# Fitting an antibody to ribosomal protein uL23c

The surface this antibody covers is a mix of helix, strand and loop, where leucines and phenylalanines lie among serines and a few charged side chains. It belongs to the large ribosomal subunit protein uL23c of *Emiliania huxleyi*.

Target sequence: MCTSSKSLLDLIKYPILTEKTSRLIEQNQYSFAVDRKADKISIKSAVEALFDVQVVAVNTANQPLKKRRVGKFIGKKSRVKRAVVTLAPENSITFFENA

Starting antibody Fv: VH: QVQLQQSGPRLVRPSQTLSLTCAISGDSDSSSYYFWSWIRQSPSRGLEWLGRTLLRYKPTNYYAVSVKSRITVNPDTSRNQFTLQLNSVTPEDTALYYCARMLVTYVNHLYLDYWGQGTLVTVSS VL: QSALTQPASVSGSPGQSITISCTGTSSYDLGYTYVSWYQQHPDKAPKVLLYDTSKRASGVSSRFSGSKSGNTASLTISGLQAEDQADYHCSSSPSHKSVVFGGGTKLTVL

This is the structural model for those sequences.
Amino acid sequence: MCTSSKSLLDLIKYPILTEKTSRLIEQNQYSFAVDRKADKISIKSAVEALFDVQVVAVNTANQPLKKRRVGKFIGKKSRVKRAVVTLAPENSITFFENA
Amino acid sequence: QVQLQQSGPRLVRPSQTLSLTCAISGDSDSSSYYFWSWIRQSPSRGLEWLGRTLLRYKPTNYYAVSVKSRITVNPDTSRNQFTLQLNSVTPEDTALYYCARMLVTYVNHLYLDYWGQGTLVTVSS
Amino acid sequence: QSALTQPASVSGSPGQSITISCTGTSSYDLGYTYVSWYQQHPDKAPKVLLYDTSKRASGVSSRFSGSKSGNTASLTISGLQAEDQADYHCSSSPSHKSVVFGGGTKLTVL
């Protein structure tokens, strides 16, 4: 049986970089796909450790996968949880210069 | 399942730069984030952590105070490897050098779970 | 650089239990931190045994256990076996950015 991650950083799967989330960066808010079981405290700690920043707020939601279909619903459970982290004003995360 | 393979010269003259490479292979999740570290070991100082880097995104590197002025750890994401450069070496830098993967636990504790095979580097004229 | 103190050597007979201590110094207090332990056989790289003070790494025998009381962490090896003869290193992270090691303990199985 695969045990849960031994690393806090495994909670952060990848940054969510879309036009909408890019606009949130202007408000110092950064979006990540995170482990479904991650709580806000663990997400805050993981982001702070990974990027060396101060997180002042974390908001989470399940990432939707599908629209409802008439007559027989077709749904897939979210495979990841979405987190939006708000950083202290003096902090930022840069995704593009070293990819 | 992760394997760390080290390479680089084993003999370096005083005042020159020690340069080592650590290549990462095996079954690792490429979307996961890990810190990658260099450690050295000598009879007089035991194990000594030197510094760390991140292979993804813009890294914020951290180095041990004892070598901070002379060390650089460089990630090379395209080759899935990272390097150690230690400038202005002296015989006191003679040691067995290891690279290792560094994990951060849920209680924000750091530990090193996979280690390279070690490279004995001798600094002498 | 060594902020943690370990005994230089310990010994025990097969089947016995032994404990290796790791104590914080005036420069580094273990009271509110976590410790990891590494086993190192001659001419081999260290191998992690325990992390978060008491959690065993994957594949590590339950004969290895860890605890901490105040400023002192302990590695206990029960049912001592010949293959346990090795060097043992404790480690802690004084910040979320760096790692320190103890001086190491040589375990001799008599």

Numbering runs sequentially along each chain and follows no antibody scheme. All structures here are computed, and every shift in binding reflects a model's judgment of the interface, not a measurement. Each step modifies the best design so far, called the parent.

## Step 1: Heavy-chain F35D

Putting aspartate at this CDR-H1 position is expected to reduce affinity. An aromatic ring gives way to a small, charged group, but neither the starting antibody nor the variant docks convincingly, so contacts cannot explain the loss. The parent stays.

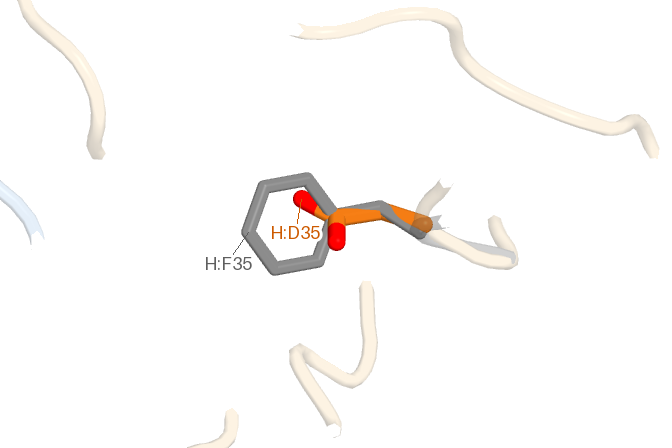
Heavy-chain F35D, with the old binder laid onto the new pose, the old side chain gray and the new one orange; target residues, blue in close-ups, are too distant to appear. Each close-up shows one of several predicted models, with close polar atoms joined by dashes; a bond that most other predictions lack is treated as absent in the text.

## Step 2: Heavy-chain K58Q and V104L

Predicted affinity holds about level with K58Q and V104L, and neither is kept. The pair removes a charge from CDR-H2 and enlarges a hydrophobic side chain in CDR-H3, but the antibody's placement remains uncertain.

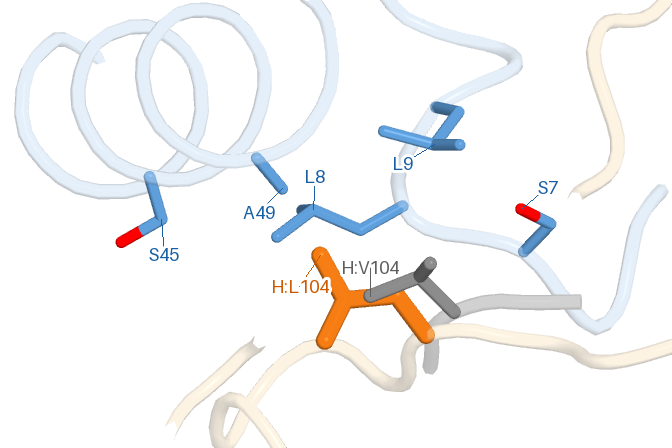
Heavy-chain V104L with target Ser7, Leu8, Leu9, Ser45 and Ala49.

## Step 3: Heavy-chain S31D and V104A

Together, S31D and V104A are expected to reduce affinity, so both are dropped. CDR-H1 gains a negative charge while CDR-H3 loses nonpolar surface. Without a reliable complex, the cause stays open.

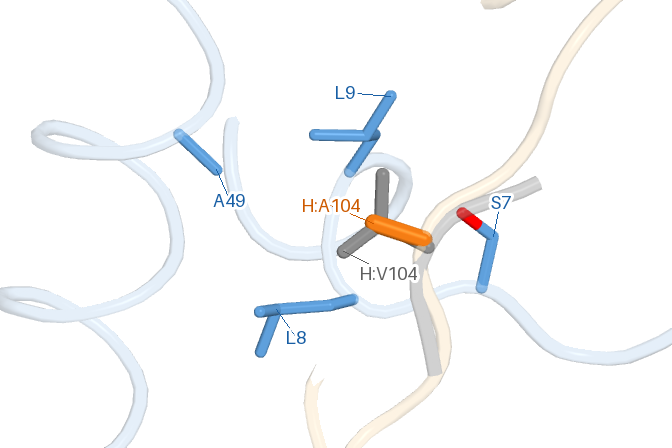
Heavy-chain V104A with target Ser7, Leu8, Leu9 and Ala49.

## Step 4: Heavy-chain K58N and L103S

K58N with L103S leaves expected affinity essentially unchanged. Heavy-chain Asn58 grazes target Thr94 and Glu97, and heavy-chain Ser103 brushes target Lys6 and Ser7. These small polar side chains probably bury too little surface to matter, and the starting design remains the parent.

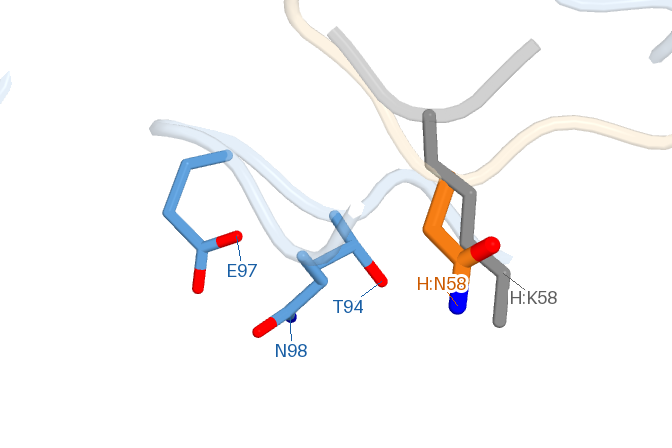
Heavy-chain K58N with target Thr94, Glu97 and Asn98.

## Step 5: Heavy-chain Y57A and Y106W, light-chain S58W

This trio is expected to reduce affinity and is set aside. It strips a ring from CDR-H2 and puts bulky tryptophans in CDR-H3 and CDR-L2. No dependable binding geometry emerges to show which change matters.

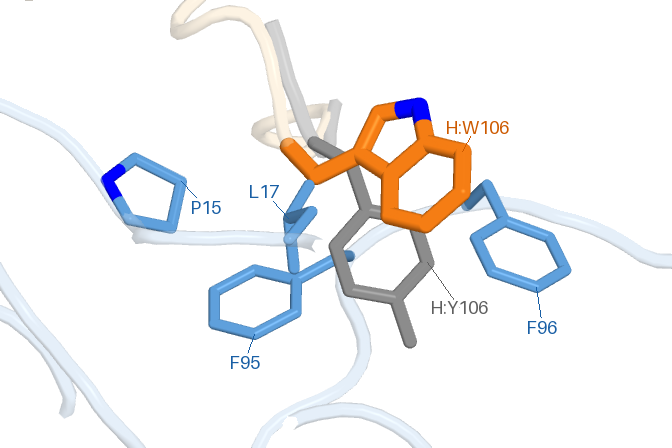
Heavy-chain Y106W, with the old binder laid onto the new pose, beside target Pro15, Leu17, Phe95 and Phe96.

## Step 6: Heavy-chain Y57F and V104L

Pairing Y57F with V104L is expected to enhance affinity, and the variant becomes the parent. The antibody now has a defined position. In CDR-H2, heavy-chain Phe57 settles against target Pro15, Leu50, Phe51 and Phe95, a hydrophobic cluster suited to a nonpolar ring. In CDR-H3, heavy-chain Leu104 rests on target Leu8 and Leu9, and its backbone hydrogen-bonds to that of Leu8.

V104L brought no gain alongside K58Q in step 2, which hints that Y57F or the combination matters, though neither change is tested alone.

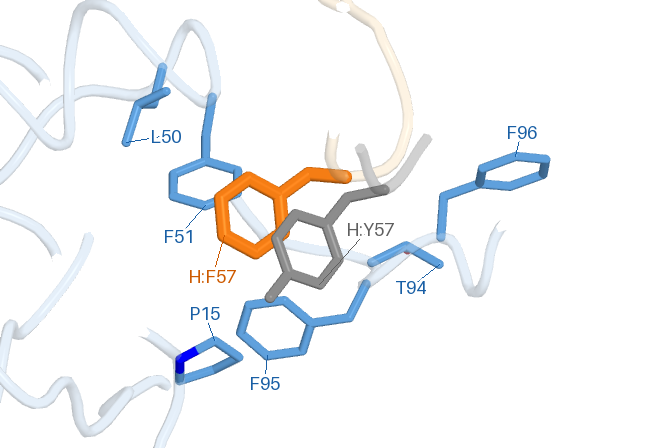
Heavy-chain Y57F with target Pro15, Leu50, Phe51, Phe95 and Phe96.

## Step 7: Heavy-chain Y111R

On its own, Y111R in CDR-H3 is expected to reduce affinity. The tyrosine only skims target Lys6, yet with arginine the docking becomes uncertain. A positive charge near that lysine may be unwelcome, or the ring may help shape the loop. The parent keeps its tyrosine.

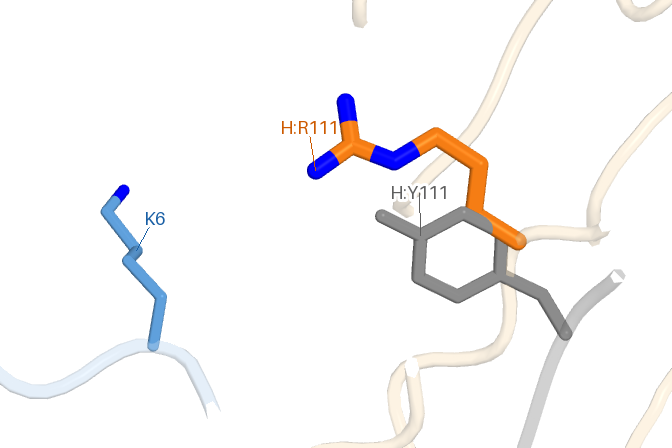
Heavy-chain Y111R with target Lys6.

## Step 8: Heavy-chain F57M, L104D, T105L and N108L

These four changes are expected to reduce affinity sharply, and none is retained. In the parent, heavy-chain Phe57 and Leu104 engage hydrophobic patches, while heavy-chain Thr105 and Asn108 lightly touch target Leu8. The variant has no settled position. L104D is a plausible culprit, since burying a carboxylate against target Leu8 and Leu9 would be costly, but its effect cannot be separated from the others.

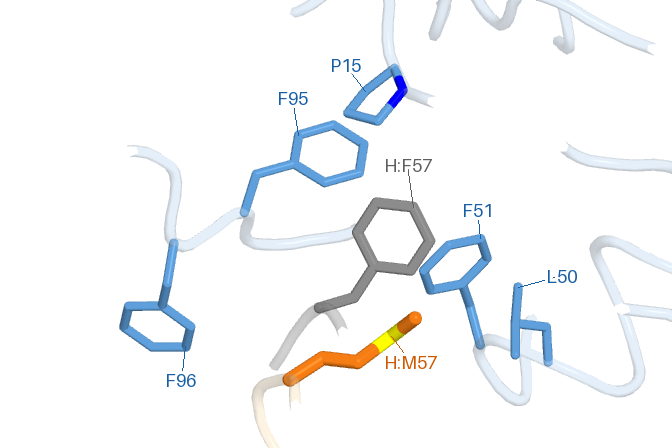
Heavy-chain F57M with target Pro15, Leu50, Phe51, Phe95 and Phe96.

## Step 9: Heavy-chain L103V

Shortening this CDR-H3 leucine to valine is expected to enhance affinity, and the change carries forward. The leucine presses against target Ser7, whereas valine hardly reaches it, so added contact does not explain the gain. Perhaps the smaller, beta-branched side chain eases crowding or steadies the backbone beside heavy-chain Leu104.

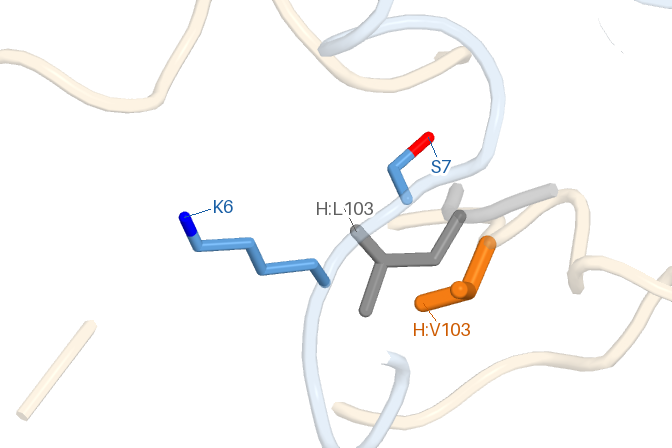
Heavy-chain L103V with target Lys6 and Ser7.

## Step 10: Heavy-chain L55Y, K58Q and P59E, light-chain Y28D

As a group, these changes are expected to enhance affinity, and all four enter the parent. Heavy-chain Tyr55 lies against target Phe96, where leucine had no lasting contact. Heavy-chain Gln58 leans on target Phe51, whereas lysine only grazed target Thr94. Heavy-chain Glu59 newly brushes target Phe96, and light-chain position 28 stays out of contact.

Nearby, heavy-chain Phe57 adds contact with target Tyr14 and a backbone-to-backbone hydrogen bond with target Phe96, while heavy-chain Thr60 bonds to the backbone of target Leu50. In exchange, heavy-chain Tyr34 and Tyr62 lose their hold on target Ser7 and Asp52, respectively. A closer fit across CDR-H2 seems to outweigh those losses.

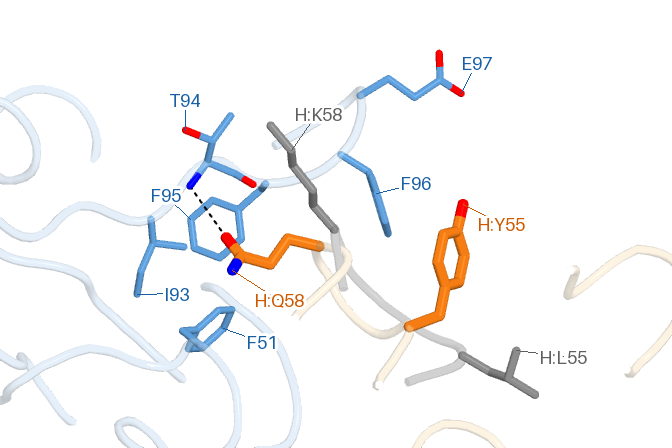
Heavy-chain K58Q and L55Y with target Phe51 and the stretch from Ile93 to Glu97.

## Step 11: Heavy-chain L54V and N61Q, light-chain Y51P

Reduced affinity is expected from this set, so the parent stands. Heavy-chain Leu54 spans target Leu9 and Leu50, but valine only just reaches Leu50. Heavy-chain position 61 loses a faint contact with target Asp52, and the backbone bond between heavy-chain Phe57 and target Phe96 disappears.

New contacts elsewhere, including a hydrogen bond from heavy-chain Asp113 to target Ser5, apparently fail to compensate. The light-chain proline makes no steady contact but could distort the framework.

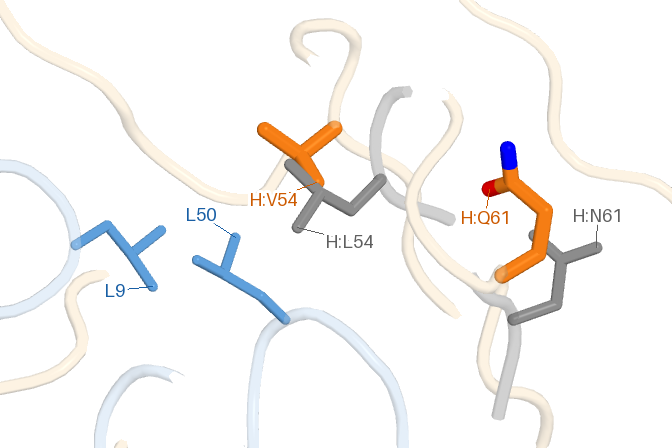
Heavy-chain L54V and N61Q with target Leu9 and Leu50.

## Step 12: Heavy-chain Y34H, Q58V and E59M, light-chain R56K

Expected affinity stays about the same with these changes, which are not adopted. Heavy-chain Val58 keeps contact with target Phe51 and adds Phe95. Heavy-chain His34, however, trades the tyrosine's hydrogen bond to the backbone of target Ser5 for a glancing touch on target Leu9. Neither heavy-chain Met59 nor light-chain Lys56 engages the target, and the gains and losses may simply cancel.

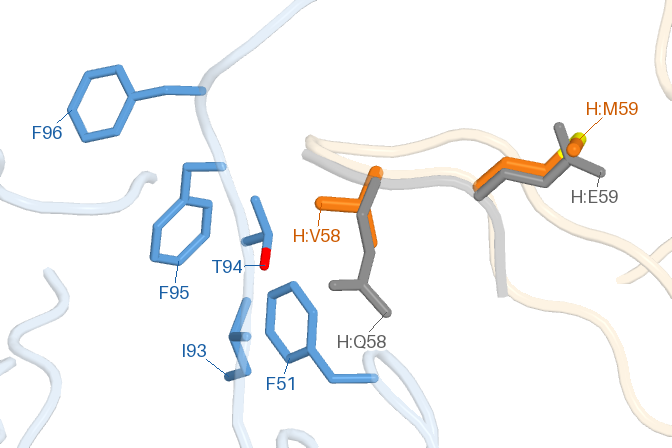
Heavy-chain Q58V and E59M with target Phe51 and the stretch from Ile93 to Phe96.

## Step 13: Heavy-chain F57Y, E59R and T60N, light-chain K97R

This combination is predicted to leave affinity much as it is, and the parent continues. Heavy-chain Tyr57 occupies largely the same cluster as phenylalanine, with its backbone bond shifting from target Phe96 to Glu97, so a hydroxyl appears tolerable in this setting.

Heavy-chain Asn60 bonds to the backbone of target Ala49 and Leu50 but gives up threonine's packing, and heavy-chain Arg59 loses the glutamate's light touch on target Phe96. In CDR-L3, light-chain Arg97 preserves the lysine's salt bridge to target Asp52.

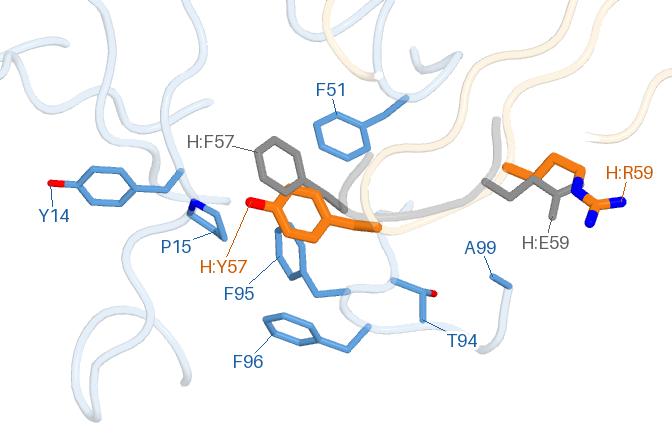
Heavy-chain F57Y and E59R with target Tyr14, Pro15, Phe51, Phe95 and Phe96.

## Step 14: Heavy-chain F35M and N108Y, light-chain Y51Q

These changes are expected to reduce affinity greatly and are discarded. The antibody can no longer be placed reliably. In the parent, heavy-chain Phe35 covers target Leu9 and Ala49, and heavy-chain Asn108 sits at the edge of target Leu8 and Ser45. Methionine may be a poor substitute for the flat ring, or tyrosine may crowd that edge. The light-chain framework change could also act indirectly.

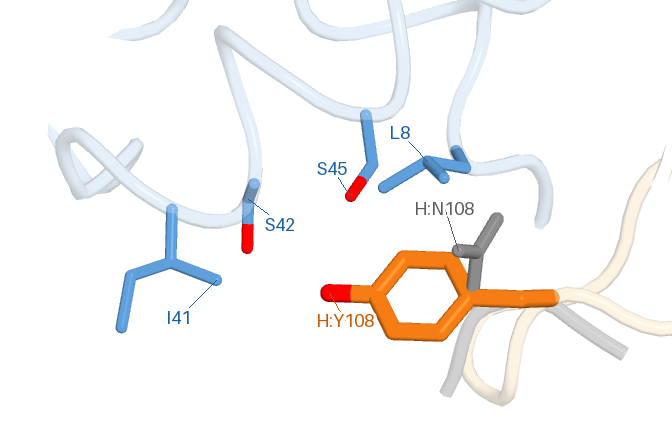
Heavy-chain N108Y with target Leu8, Ile41, Ser42 and Ser45.

## Step 15: Heavy-chain Y33F, Y55L and Q58K

A large reduction in affinity is expected from Y33F, Y55L and Q58K, leaving the parent in place. The modelled complex loses its definition. Two changes restore starting residues, removing the side chains that met target Phe96 and Phe51, although earlier parents docked without them.

Heavy-chain Tyr33 rests on target Leu9 and bonds to target Ser7 through its own backbone. Phenylalanine could in principle do both, so the contacts do not fully explain the size of the drop.

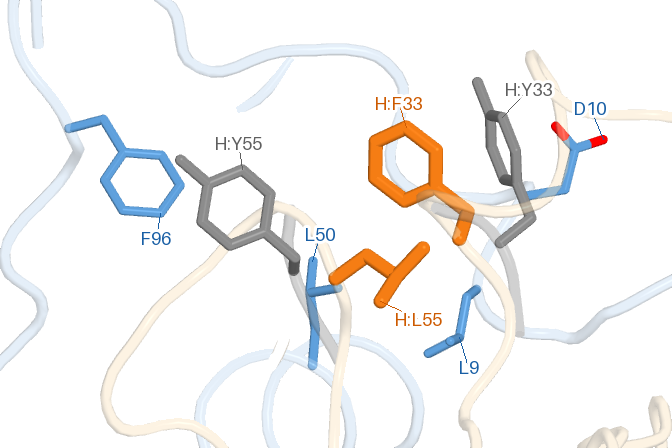
Heavy-chain Y33F and Y55L, with the variant laid onto the parent's pose, beside target Leu9, Asp10, Leu50 and Phe96.

## Step 16: Heavy-chain F57M, light-chain Y32K and K97R

Made together, these changes are expected to enhance affinity, and all three are kept. Heavy-chain Met57 retains the ring's contacts and backbone bond while also reaching target Leu50, perhaps because a flexible side chain molds to the cluster. Light-chain Arg97 maintains the salt bridge to target Asp52, lies against that residue and hydrogen-bonds to the backbone of target Val53. Light-chain position 32 has no stable contact before or after.

Heavy-chain Gln58 also gains a bond to the backbone of target Phe51, and heavy-chain Tyr62 returns to target Asp52. F57M appeared in a losing set in step 8 and K97R in a neutral one in step 13, a reminder that a group's outcome is no verdict on each member.

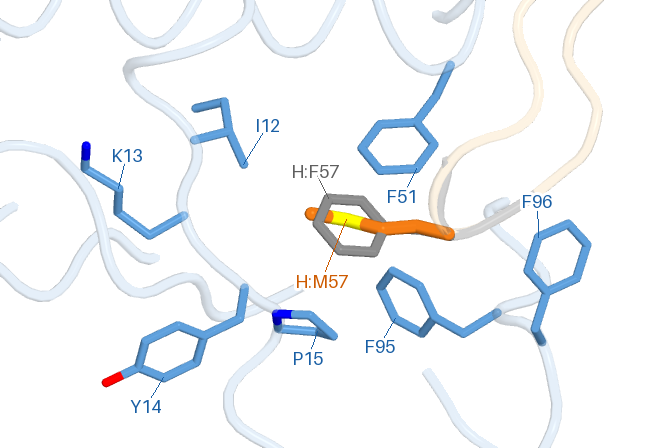
Heavy-chain F57M with target Tyr14, Pro15, Phe51, Phe95 and Phe96.

## Step 17: Heavy-chain D29T, Y55T and R56F

D29T, Y55T and R56F are expected to reduce affinity steeply, so the parent holds. Heavy-chain Arg56 hydrogen-bonds to the backbone of target Leu9 and Ile12. Its replacement, phenylalanine, contacts target Ile12 and Leu50, but the ring cannot donate those bonds. Heavy-chain Thr55 loses the tyrosine's contact with target Phe96, while heavy-chain position 29 remains uninvolved.

Heavy-chain Met57, Gln58 and Thr60 also shed contacts, though Gln58 picks up target Phe96. Losing polar anchoring and aromatic packing together probably loosens the whole loop.

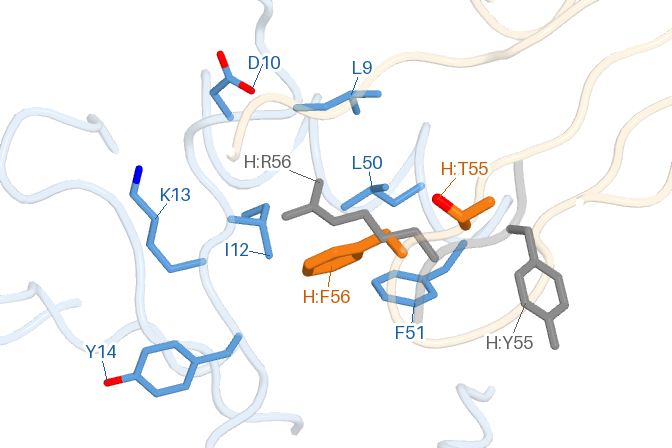
Heavy-chain R56F and Y55T with target Leu9, Asp10, Ile12, Tyr14 and Leu50.

## The resulting design

The best design comes from step 16, with predicted affinity far above that of the start. It carries heavy-chain L55Y, Y57M, K58Q, P59E, L103V and V104L, plus light-chain Y28D, Y32K and K97R.

Final sequence: VH: QVQLQQSGPRLVRPSQTLSLTCAISGDSDSSSYYFWSWIRQSPSRGLEWLGRTLYRMQETNYYAVSVKSRITVNPDTSRNQFTLQLNSVTPEDTALYYCARMVLTYVNHLYLDYWGQGTLVTVSS VL: QSALTQPASVSGSPGQSITISCTGTSSDDLGKTYVSWYQQHPDKAPKVLLYDTSKRASGVSSRFSGSKSGNTASLTISGLQAEDQADYHCSSSPSHRSVVFGGGTKLTVL

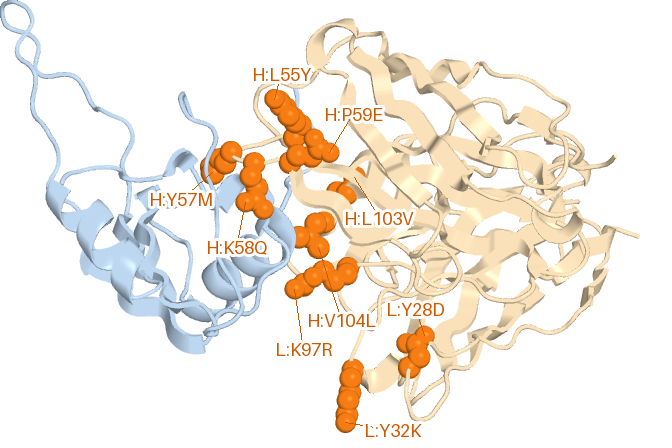
The final complex, with the target pale blue, the antibody pale orange and side chains that differ from the start as orange spheres.

## What this target wants from a binder

The predictions favor covering two hydrophobic patches. CDR-H2 takes the one around target Pro15, Leu50, Phe51 and Phe95, with methionine or an aromatic ring at heavy-chain position 57, supported by heavy-chain Leu54 and by heavy-chain Tyr55 on target Phe96. The other, around target Leu8 and Leu9, is met by heavy-chain Leu104 and the rings of heavy-chain Tyr33, Phe35 and Tyr106. At heavy-chain position 103, compact valine is preferred to leucine, the only gain traced to a single change.

Around these patches, the favored side chains hydrogen-bond to the target's backbone: heavy-chain Arg56, Gln58 and Thr60. A positive residue at light-chain position 97 pairs with target Asp52, and arginine there can also reach the neighboring backbone.

The predictions argue against arginine at heavy-chain position 111. Less directly, because the changes came in groups, they also discourage an acidic or very small residue at heavy-chain position 104, removing the ring of heavy-chain Phe35 or Tyr55, shortening heavy-chain Leu54, enlarging heavy-chain Asn108, and trading the hydrogen bonds of heavy-chain Arg56 for hydrophobic contact alone.